# Designing an antibody against a phage tail assembly protein

The target, a phage tail assembly protein from Enterobacterales: MQFTETGTLAYGVQHNGVIHRDFEIRLQTVGDEIEVVAEVGSDIVDANFTVHLLARTLLRLGSIPAEEITPELLKDNLIYEDYTALLKAGRGAKKKLMDMKNGSETTDSTASSSASSDSLKPTSDA

The starting antibody Fv: VH: EVQLLESGGGLVQPGGSLRLSCAASGFTFSNNGMSWVRQAPGKGLEWVSAISATGLLIYYADSVKGRFTISRDNSKNTLYLQMNSLRAEDTAVYYCAKDLLDLDYWGQGTLVTVSS VL: DIQMTQSPSSLSASVGDRVTITCRASQSVAADLNWYQQKPGKAPKLLIYAADRLDSGVPSRFSGSGSGTDFTLTISSLQPEDFATYYCQQVHSRKNRTFGQGTKVEIK

This is the structural model for those sequences.
Amino acid sequence: MQFTETGTLAYGVQHNGVIHRDFEIRLQTVGDEIEVVAEVGSDIVDANFTVHLLARTLLRLGSIPAEEITPELLKDNLIYEDYTALLKAGRGAKKKLMDMKNGSETTDSTASSSASSDSLKPTSDA
Amino acid sequence: EVQLLESGGGLVQPGGSLRLSCAASGFTFSNNGMSWVRQAPGKGLEWVSAISATGLLIYYADSVKGRFTISRDNSKNTLYLQMNSLRAEDTAVYYCAKDLLDLDYWGQGTLVTVSS
Amino acid sequence: DIQMTQSPSSLSASVGDRVTITCRASQSVAADLNWYQQKPGKAPKLLIYAADRLDSGVPSRFSGSGSGTDFTLTISSLQPEDFATYYCQQVHSRKNRTFGQGTKVEIK
């Protein structure tokens, strides 16, 4: 099961003279953190660490070959507004998964013994 | 249901030490970062420290670096804050929070008072 | 360190009012800004993440906007349960995740 978020960059990334705007970003995993720490260390500047994570989690950026979506490509070509858009997409995907897993785990752990707190969701407030 | 329960607060003298614990339930603890945030009486929120899901990434506010140590035990679903060389300005309610860069679930806090 | 400045520090308003709170960063934080609500004696509660995304279960009268250095939290029609203190927080610098000083919203 793969949780992704798609979107279109405002400015796009130039690669071999072509501007690529459409993206799909997958959920970051524990493995991604381990690999990036191994690659760049744990004392890295926040932005550089984040760009390495994005290079691993971007499944698609236009028609750029996946192996060419590198930290260097992103550092050199990603406009700040688009960097922000990718970060928002990644945070959105992560929250969707955490909400699903919390609900699933709650349902599994409490289905037989106690009422789920789902009945207290404030959806009726909106 | 996500629950975070802090414990270990209390009265301690300046220069003393205290260890806070935060018991987590209702979510996959090992997949989530965690933070400590404090609030001095009548004051605003101050971020203290964060630790990634794996424990490989650890961050501290300048005001606590070298004195506080954040850690986690994923087998016990527990977050810790070891506070050493405590000062009067460390007096605060200490919250643990589930951290996805946003702090979407918080405990109710534990009071630490540093006083002679 | 990135400093976060909220305005106003306090305000008085009536039920039904439109309330606007601003948060300014000392340097760009992109959209890496969260808003929290805190009632007396309670833990904070997340309202908005990533500048403008509403957390699950938060009423739609809350909205966030802005990017870069200037951010706004808006309550379109203030309700009795909205009298609280509101905090912004930048998470652009993972090494120093600074909160604003807070804005207290009181009953007029």
């Amino acid at each position: 099961m793969q949780f992704t978020e798609t979107g279109t960059l405002a400015y796009g990334v130039q690669h071999n003279g072509v501007i690529h705007r459409d993206f799909e970003i997958r959920l970051q995993t524990v493995g991604d953190e381990i690999e990036v720490v191994a690659e760049v260390g744990s004392d890295i500047v926040d932005a550089n660490f984040t760009v390495h994570l994005l290079a691993r989690t971007l499944l698609r950026l236009g028609s750029i070959p996946a192996e060419e979506i590198t930290p260097e490509l992103l550092k050199d070509n990603l406009i700040y507004e688009d960097y922000t858009a990718l970060l928002k997409a990644g945070r959105g995907a992560k929250k969707k998964l955490m909400d699903m897993k919390n609900g699933s785990e709650t349902t599994d752990s409490t289905a037989s013994s106690s009422a789920s707190s789902d009945s207290l969701k404030p959806t009726s407030d909106a | 249901e996500v629950q975070l329960l802090e414990s270990g607060g209390g009265l301690v003298q300046p220069g003393g030490s205290l260890r806070l614990s935060c018991a987590a339930s209702g979510f996959t603890f090992s997949n989530n970062g965690m933070s400590w945030v404090r609030q001095a009486p009548g004051k605003g929120l101050e971020w203290v420290s964060a630790i990634s899901a794996t424990g490989l990434l650890i961050y501290y506010a300048d005001s606590v670096k070298g004195r506080f140590t954040i850690s986690r035990d994923n087998s016990k679903n527990t977050l810790y804050l070891q506070m050493n060389s405590l000062r009067a300005e460390d007096t605060a309610v200490y919250y643990c929070a589930k951290d996805l860069l946003d702090l979407d679930y918080w405990g109710q806090g534990t009071l630490v008072t540093v006083s002679s | 360190d990135i400093q976060m400045t909220q305005s106003p520090s306090s305000l008085s308003a009536s039920v039904g009012d439109r309330v606007t709170i601003t948060c300014r960063a000392s340097q760009s934080v992109a959209a890496d800004l969260n808003w929290y609500q805190q009632k007396p004696g309670k833990a904070p509660k997340l309202l908005i993440y990533a500048a403008d995304r509403l957390d699950s279960g938060v009423p739609s009268r809350f909205s966030g906007s802005g990017s870069g250095t200037d951010f706004t939290l808006t309550i379109s029609s203030l309700q009795p349960e909205d009298f609280a203190t509101y905090y912004c927080q930048q998470v652009h610098s993972r090494k120093n995740r600074t909160f604003g000083q807070g804005t207290k919203v009181e009953i007029k």

H: and L: mark the antibody's heavy and light chains, each numbered sequentially; unprefixed residues belong to the target.

The site is largely helical. The heavy chain's CDR-H2 loop meets Glu33, Val37 and Phe49, while CDR-H3 and the light chain face a basic stretch carrying Lys88, Arg91, Lys94 and Lys95. All structures here are models, and all effects on binding are computed from them rather than measured.

## Mutant 1

The edits are L:Ala30 to Val, L:Tyr49 to Phe, L:Ala50 to Leu and L:Arg53 to Leu. The old residues touch Tyr80, Thr84, Lys88, Arg91 and Lys95, and L:Arg53 forms a salt bridge with Glu5.

Following these edits, the complex is predicted to be more stable, and this becomes the working design. In a shifted pose, L:Val30 reaches Tyr83, L:Phe49 lies against Gly92 and Lys95, L:Leu50 spans Leu87, Lys88 and Arg91, and L:Leu53 rests on Lys88. Lysine and arginine have long hydrocarbon stems, and covering them plausibly outweighs the lost bridge.

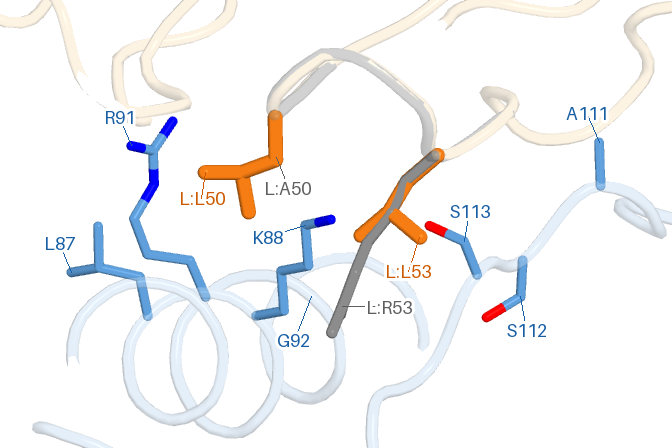
L:Arg53 to Leu and L:Ala50 to Leu near Leu87, Lys88 and Arg91, with old side chains gray (overlaid on the new pose), new ones orange and target residues blue. Only one of the repeated predictions is pictured each time, with dashes for its possible hydrogen bonds; a bond that most other predictions lack is treated as absent in the text.

## Mutant 2

H:Ser30 changes to Asp, L:Leu50 to Ser, L:Leu53 to Gly and L:Val91 to Ile. Both leucines cover Lys88; H:Ser30 grazes Val30, and L:Val91 has no steady partner.

Introducing these edits decreases predicted affinity. L:Ser50 hydrogen-bonds to Arg91 but leaves Leu87, and L:Gly53 loses contact. Reduced nonpolar cover is the likeliest cause.

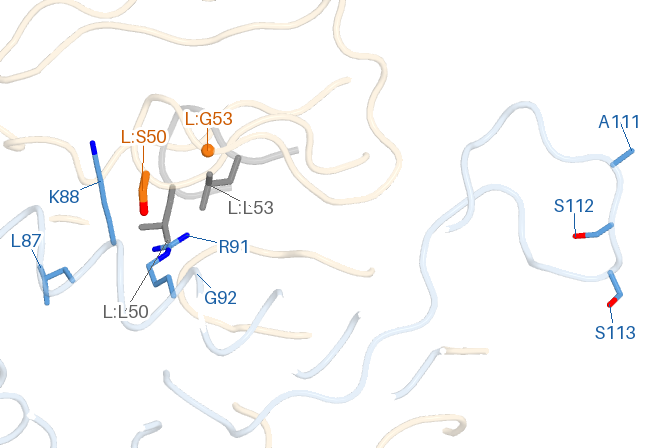
L:Leu50 to Ser and L:Leu53 to Gly beside Leu87, Lys88 and Arg91.

## Mutant 3

The sole edit is L:Asp52 to Met, at a CDR-L2 residue salt-bridged to Lys88.

Predicted binding drops. Methionine finds no lasting contact, suggesting that this position serves the lysine's charged tip rather than its stem.

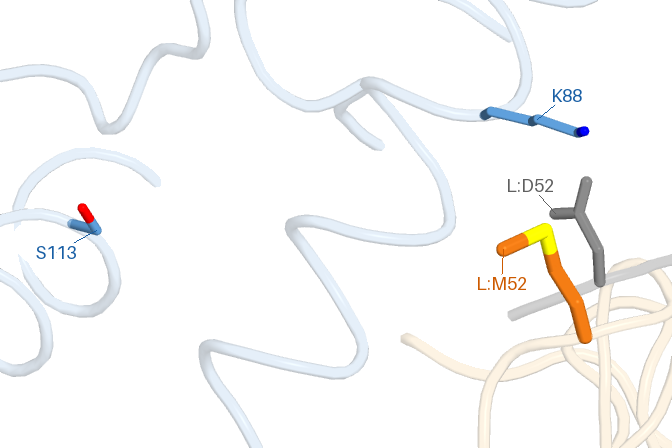
L:Asp52 to Met near Lys88.

## Mutant 4

H:Leu100 changes to Met, H:Asp102 to Gly and L:Asp52 to Tyr. The leucine brushes Arg91 and Met98; the aspartates pair with Lys95 and Lys88, respectively.

The modelled complex is less stable and adopts a different pose. H:Met100 reaches Arg91 and Lys94, and L:Tyr52 hydrogen-bonds to Thr84, but these gains apparently cannot replace the lysine salt bridges.

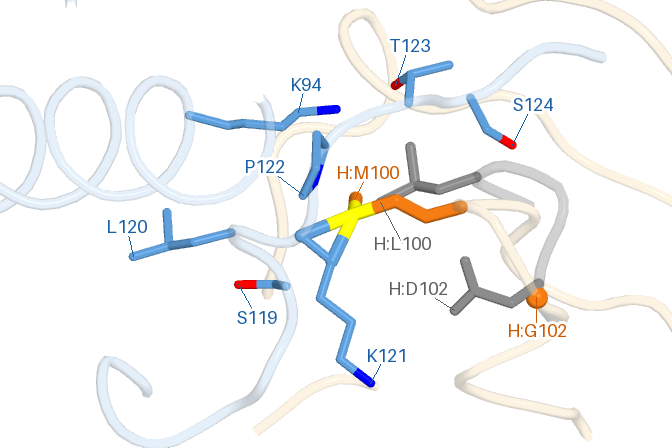
H:Leu100 to Met and H:Asp102 to Gly near Lys94, with the old binder overlaid on the new pose.

## Mutant 5

H:Asn32 changes to Asp and L:Asp32 to Asn. The first barely reaches Met98; the second pairs with Arg91.

The exchange increases predicted affinity and is carried forward. H:Asp32 forms a salt bridge with Lys94, while H:Asp104 takes over at Arg91. The acidic groups now seem better distributed along the basic stretch, though neither edit is tested alone.

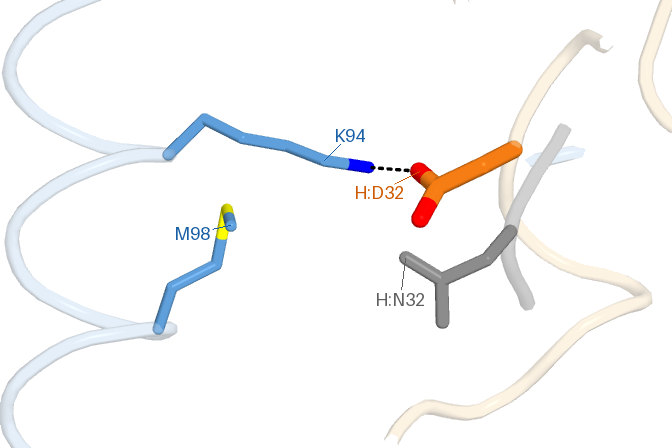
H:Asn32 to Asp beside Lys94 and Met98.

## Mutant 6

The edit is H:Tyr105 to His, in CDR-H3, where the tyrosine leans on Lys121 near the target's C terminus.

Computed binding stays about level, so tyrosine is retained. Histidine makes no steady contact, implying that the Lys121 interaction contributes little.

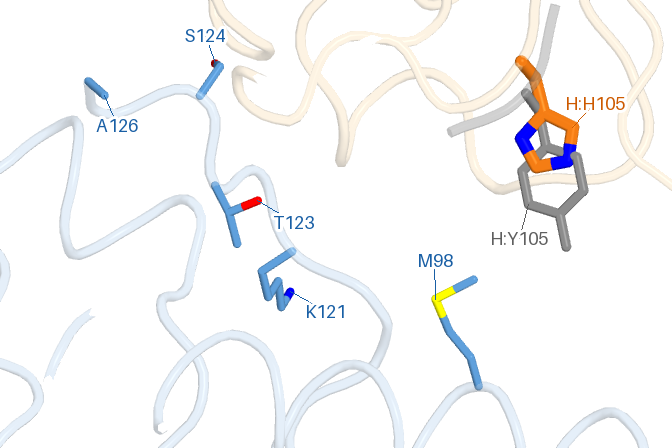
H:Tyr105 to His near Met98 and Lys121.

## Mutant 7

H:Thr54 changes to Ser, H:Gly55 to Gln and L:Arg97 to Gln. Only the threonine engages the target, touching Val30 and Ile34 and hydrogen-bonding to Glu33.

The complex is predicted to be more stable, and all three edits join the working design. H:Ser54 keeps the Glu33 bond and Ile34 contact, while neither glutamine holds a partner. As the pose shifts, H:Asp99 pairs with Lys94 and L:Asn32 bonds to Arg91, but H:Asp104 releases Arg91. These contacts do not clearly explain the gain.

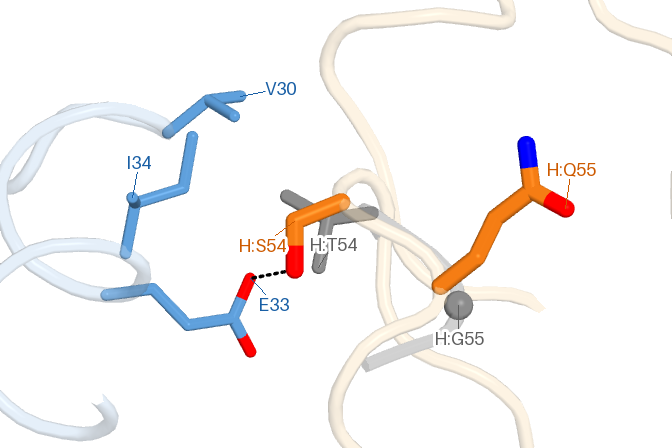
H:Thr54 to Ser and H:Gly55 to Gln near Val30, Glu33 and Ile34.

## Mutant 8

H:Leu57 changes to His and L:Lys95 to Asn. The leucine nestles against Glu33, Ser42 and Phe49; the lysine hydrogen-bonds to the backbone of Asp43.

Introducing the pair sharply decreases predicted affinity. H:His57 bonds to Glu33 but leaves Ser42, L:Asn95 lets go of Asp43, and the neighbouring L:Arg94 loses its salt bridge to Asp46. Either edit could be responsible.

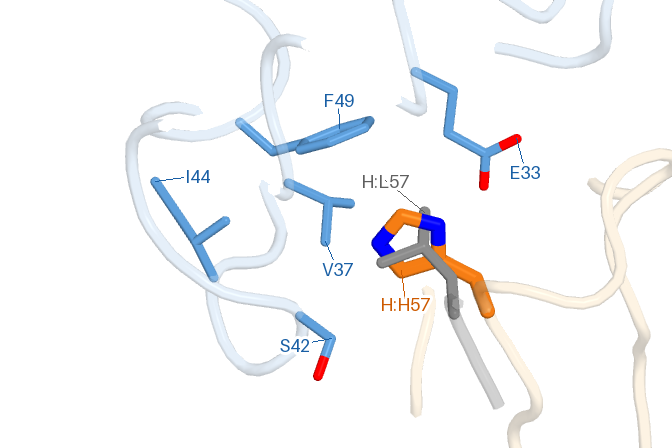
H:Leu57 to His among Glu33, Ser42 and Phe49.

## Mutant 9

The edits are H:Ser54 to Asp, H:Asp99 to Glu, L:Leu53 to Pro and L:Ser56 to Glu. The old residues contact Glu33, Lys94, Lys88 and the target's Asp99, respectively.

Predicted binding drops steeply, and the model cannot place the antibody reliably. Explanations are therefore tentative: H:Asp54 and L:Glu56 would face like charges, and proline may distort CDR-L2.

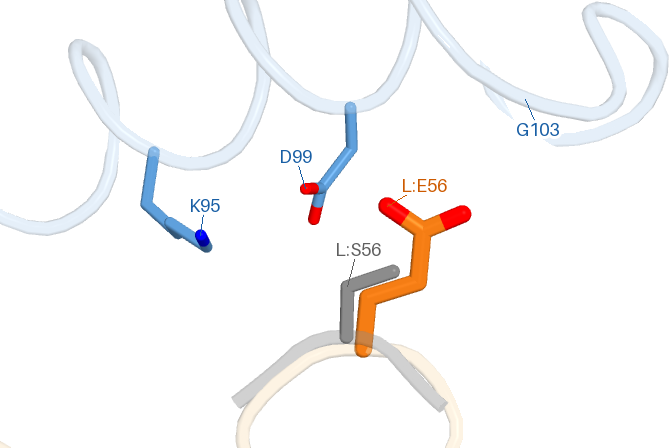
L:Ser56 to Glu near the target's Lys95 and Asp99, with the mutant overlaid on the earlier pose.

## Mutant 10

In CDR-L2, L:Leu50 changes to Gln, L:Asp52 to Asn and L:Leu54 to Thr. The first covers Leu87, Lys88 and Arg91, the second pairs with Lys88, and the third has no steady contact.

The modelled complex is much less stable. L:Gln50 retains only Leu87, and the other new residues have no stable partners. Losing both packing and charge pairing at Lys88 probably matters most.

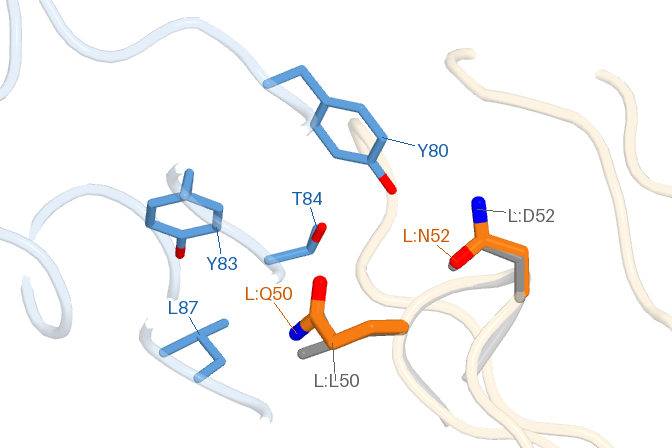
L:Leu50 to Gln and L:Asp52 to Asn near Thr84 and Leu87, with the old binder overlaid on the new pose.

## Mutant 11

The single edit is H:Leu57 to Phe, at the contact with Glu33, Ser42 and Phe49.

Introducing it greatly decreases predicted affinity. The ring keeps those partners and adds Val37, but the pose shifts, breaking contacts with Ile34, Tyr83 and Asp46. Extra bulk here appears to unseat the rest of the interface.

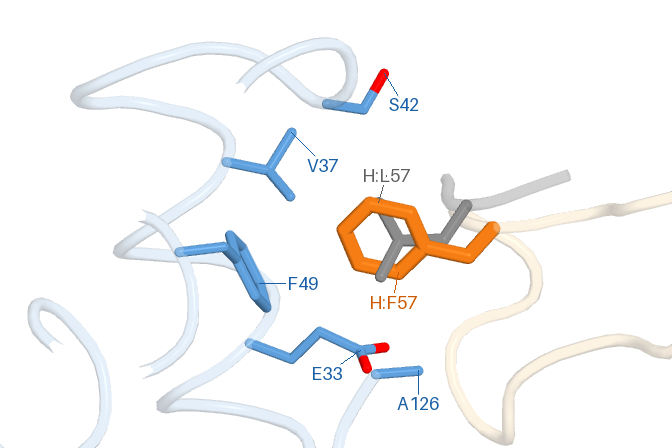
H:Leu57 to Phe among Glu33, Val37, Ser42 and Phe49.

## Mutant 12

H:Ala53 changes to Leu, L:Leu50 to Arg, L:Val91 to Pro and L:His92 to Leu. L:Leu50 covers Leu87, Lys88 and Arg91; the others only skim the target.

Computed binding falls heavily. H:Leu53 settles against Val30 and Glu33, while L:Arg50 pairs with Asp46 and abandons Lys88 and Arg91. A positive charge probably suits that basic surface poorly, although the other edits may contribute.

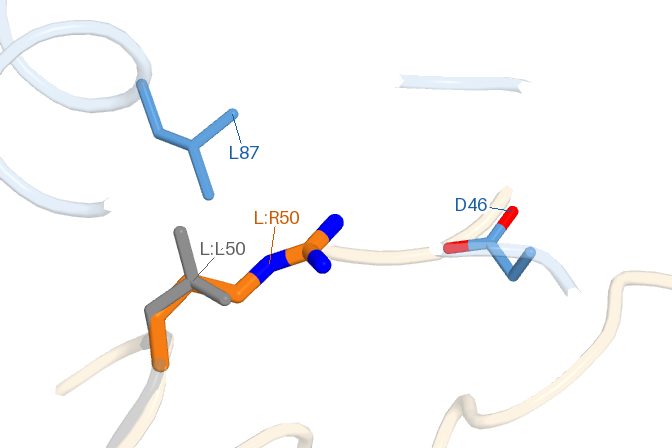
L:Leu50 to Arg with Asp46 and Leu87, with the old binder overlaid on the new pose.

## Mutant 13

L:Val30 returns to Ala and L:Phe49 to Tyr. The valine touches Tyr80 and Tyr83; the phenylalanine, a framework residue, lies across Arg91, Gly92 and Lys95.

The complex is predicted to be less stable. L:Ala30 no longer reaches Tyr83, and L:Tyr49 loses Gly92. At least one of these two edits from mutant 1 thus appears useful, probably through closer packing.

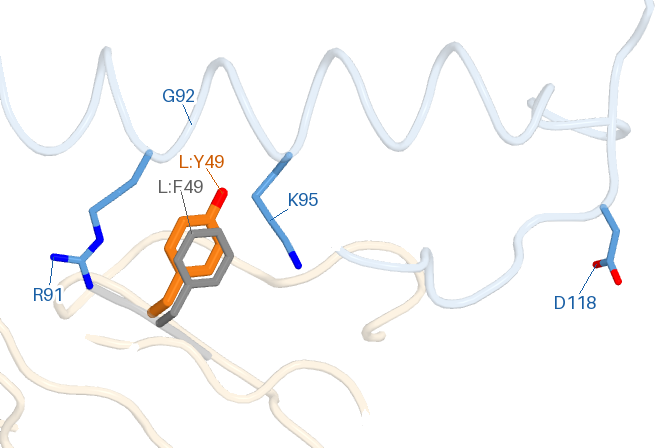
L:Phe49 to Tyr beside Arg91, Gly92 and Lys95.

## Mutant 14

The edit is L:Asp55 to Phe, at a CDR-L2 residue salt-bridged to Lys95.

Introducing it increases predicted affinity, making this the working design. The ring rests on Lys95, which gains a salt bridge from H:Asp99. The lysine thus acquires nonpolar cover while CDR-H3 still balances its charge, which may be why this aspartate is replaceable.

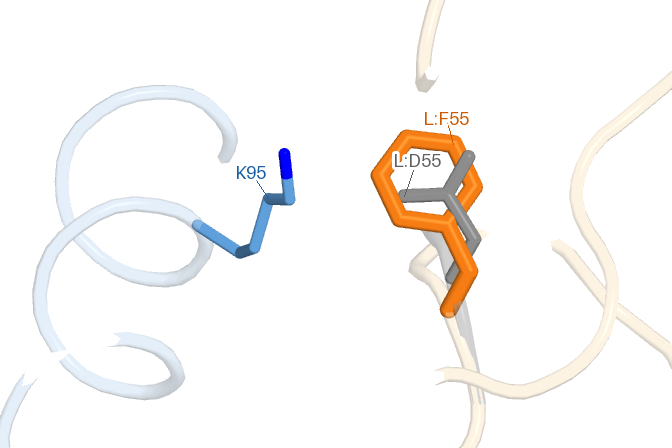
L:Asp55 to Phe beside Lys95.

## Mutant 15

H:Leu57 changes to Pro, again at the contact with Glu33, Ser42 and Phe49.

Predicted binding drops sharply. Proline only grazes Ser42, hydrogen bonds from H:Ser52 and the H:Ser54 backbone to Glu33 disappear, and H:Leu56 leaves Ile34. With histidine and phenylalanine also faring poorly, leucine's particular size and shape seem important.

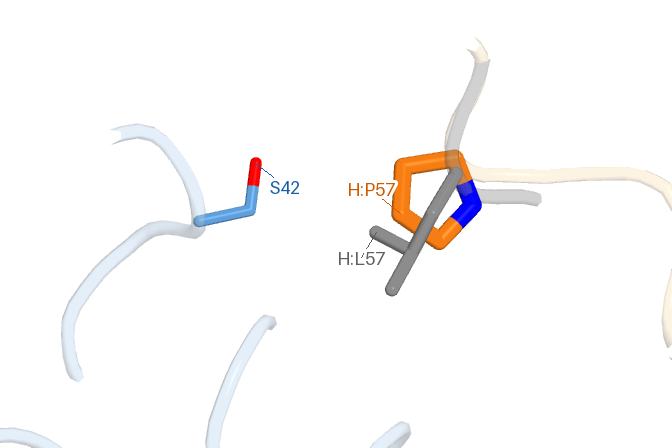
H:Leu57 to Pro near Ser42, with the old binder overlaid on the new pose.

## What the target wants

The best design is mutant 14, which incorporates the edits of mutants 1, 5 and 7. It is predicted to bind far better than the start, through a confidently modelled interface.

Its sequence: VH: EVQLLESGGGLVQPGGSLRLSCAASGFTFSNDGMSWVRQAPGKGLEWVSAISASQLLIYYADSVKGRFTISRDNSKNTLYLQMNSLRAEDTAVYYCAKDLLDLDYWGQGTLVTVSS VL: DIQMTQSPSSLSASVGDRVTITCRASQSVVANLNWYQQKPGKAPKLLIFLADLLFSGVPSRFSGSGSGTDFTLTISSLQPEDFATYYCQQVHSRKNQTFGQGTKVEIK

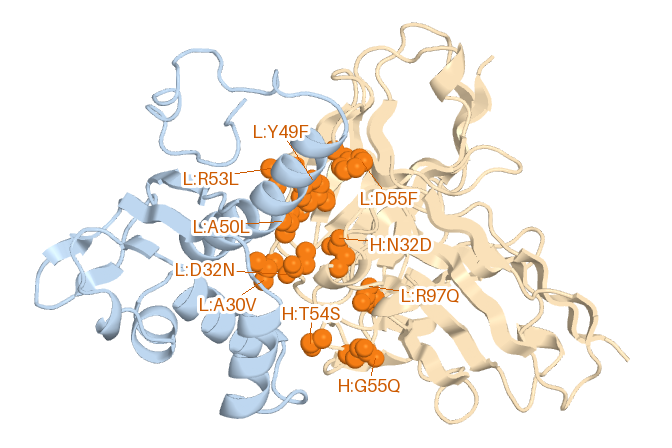
The final complex, with the target pale blue, the binder pale orange and side chains that differ from the start as orange spheres.

Along the basic stretch, the predictions favor nonpolar cover combined with charge pairing. L:Phe49, L:Leu50, L:Leu53 and L:Phe55 supply the cover, with L:Val30 against nearby Tyr83. L:Asp52 pairs with Lys88, H:Asp32 with Lys94, and H:Asp99, H:Asp102 and H:Asp104 with Arg91 or Lys95.

Elsewhere, they favor small hydroxyl side chains at H:52 and H:54 for Glu33, leucine at H:57 against Phe49, and basic L:Arg94 and L:Lys95 facing Asp46 and Asp43, although only H:57 among these is tested alone.

They disfavor rings at H:57 and removal of the charge at L:52. On evidence from combined edits, they also disfavor polar residues at L:50 and new acids facing the target's Glu33 or Asp99.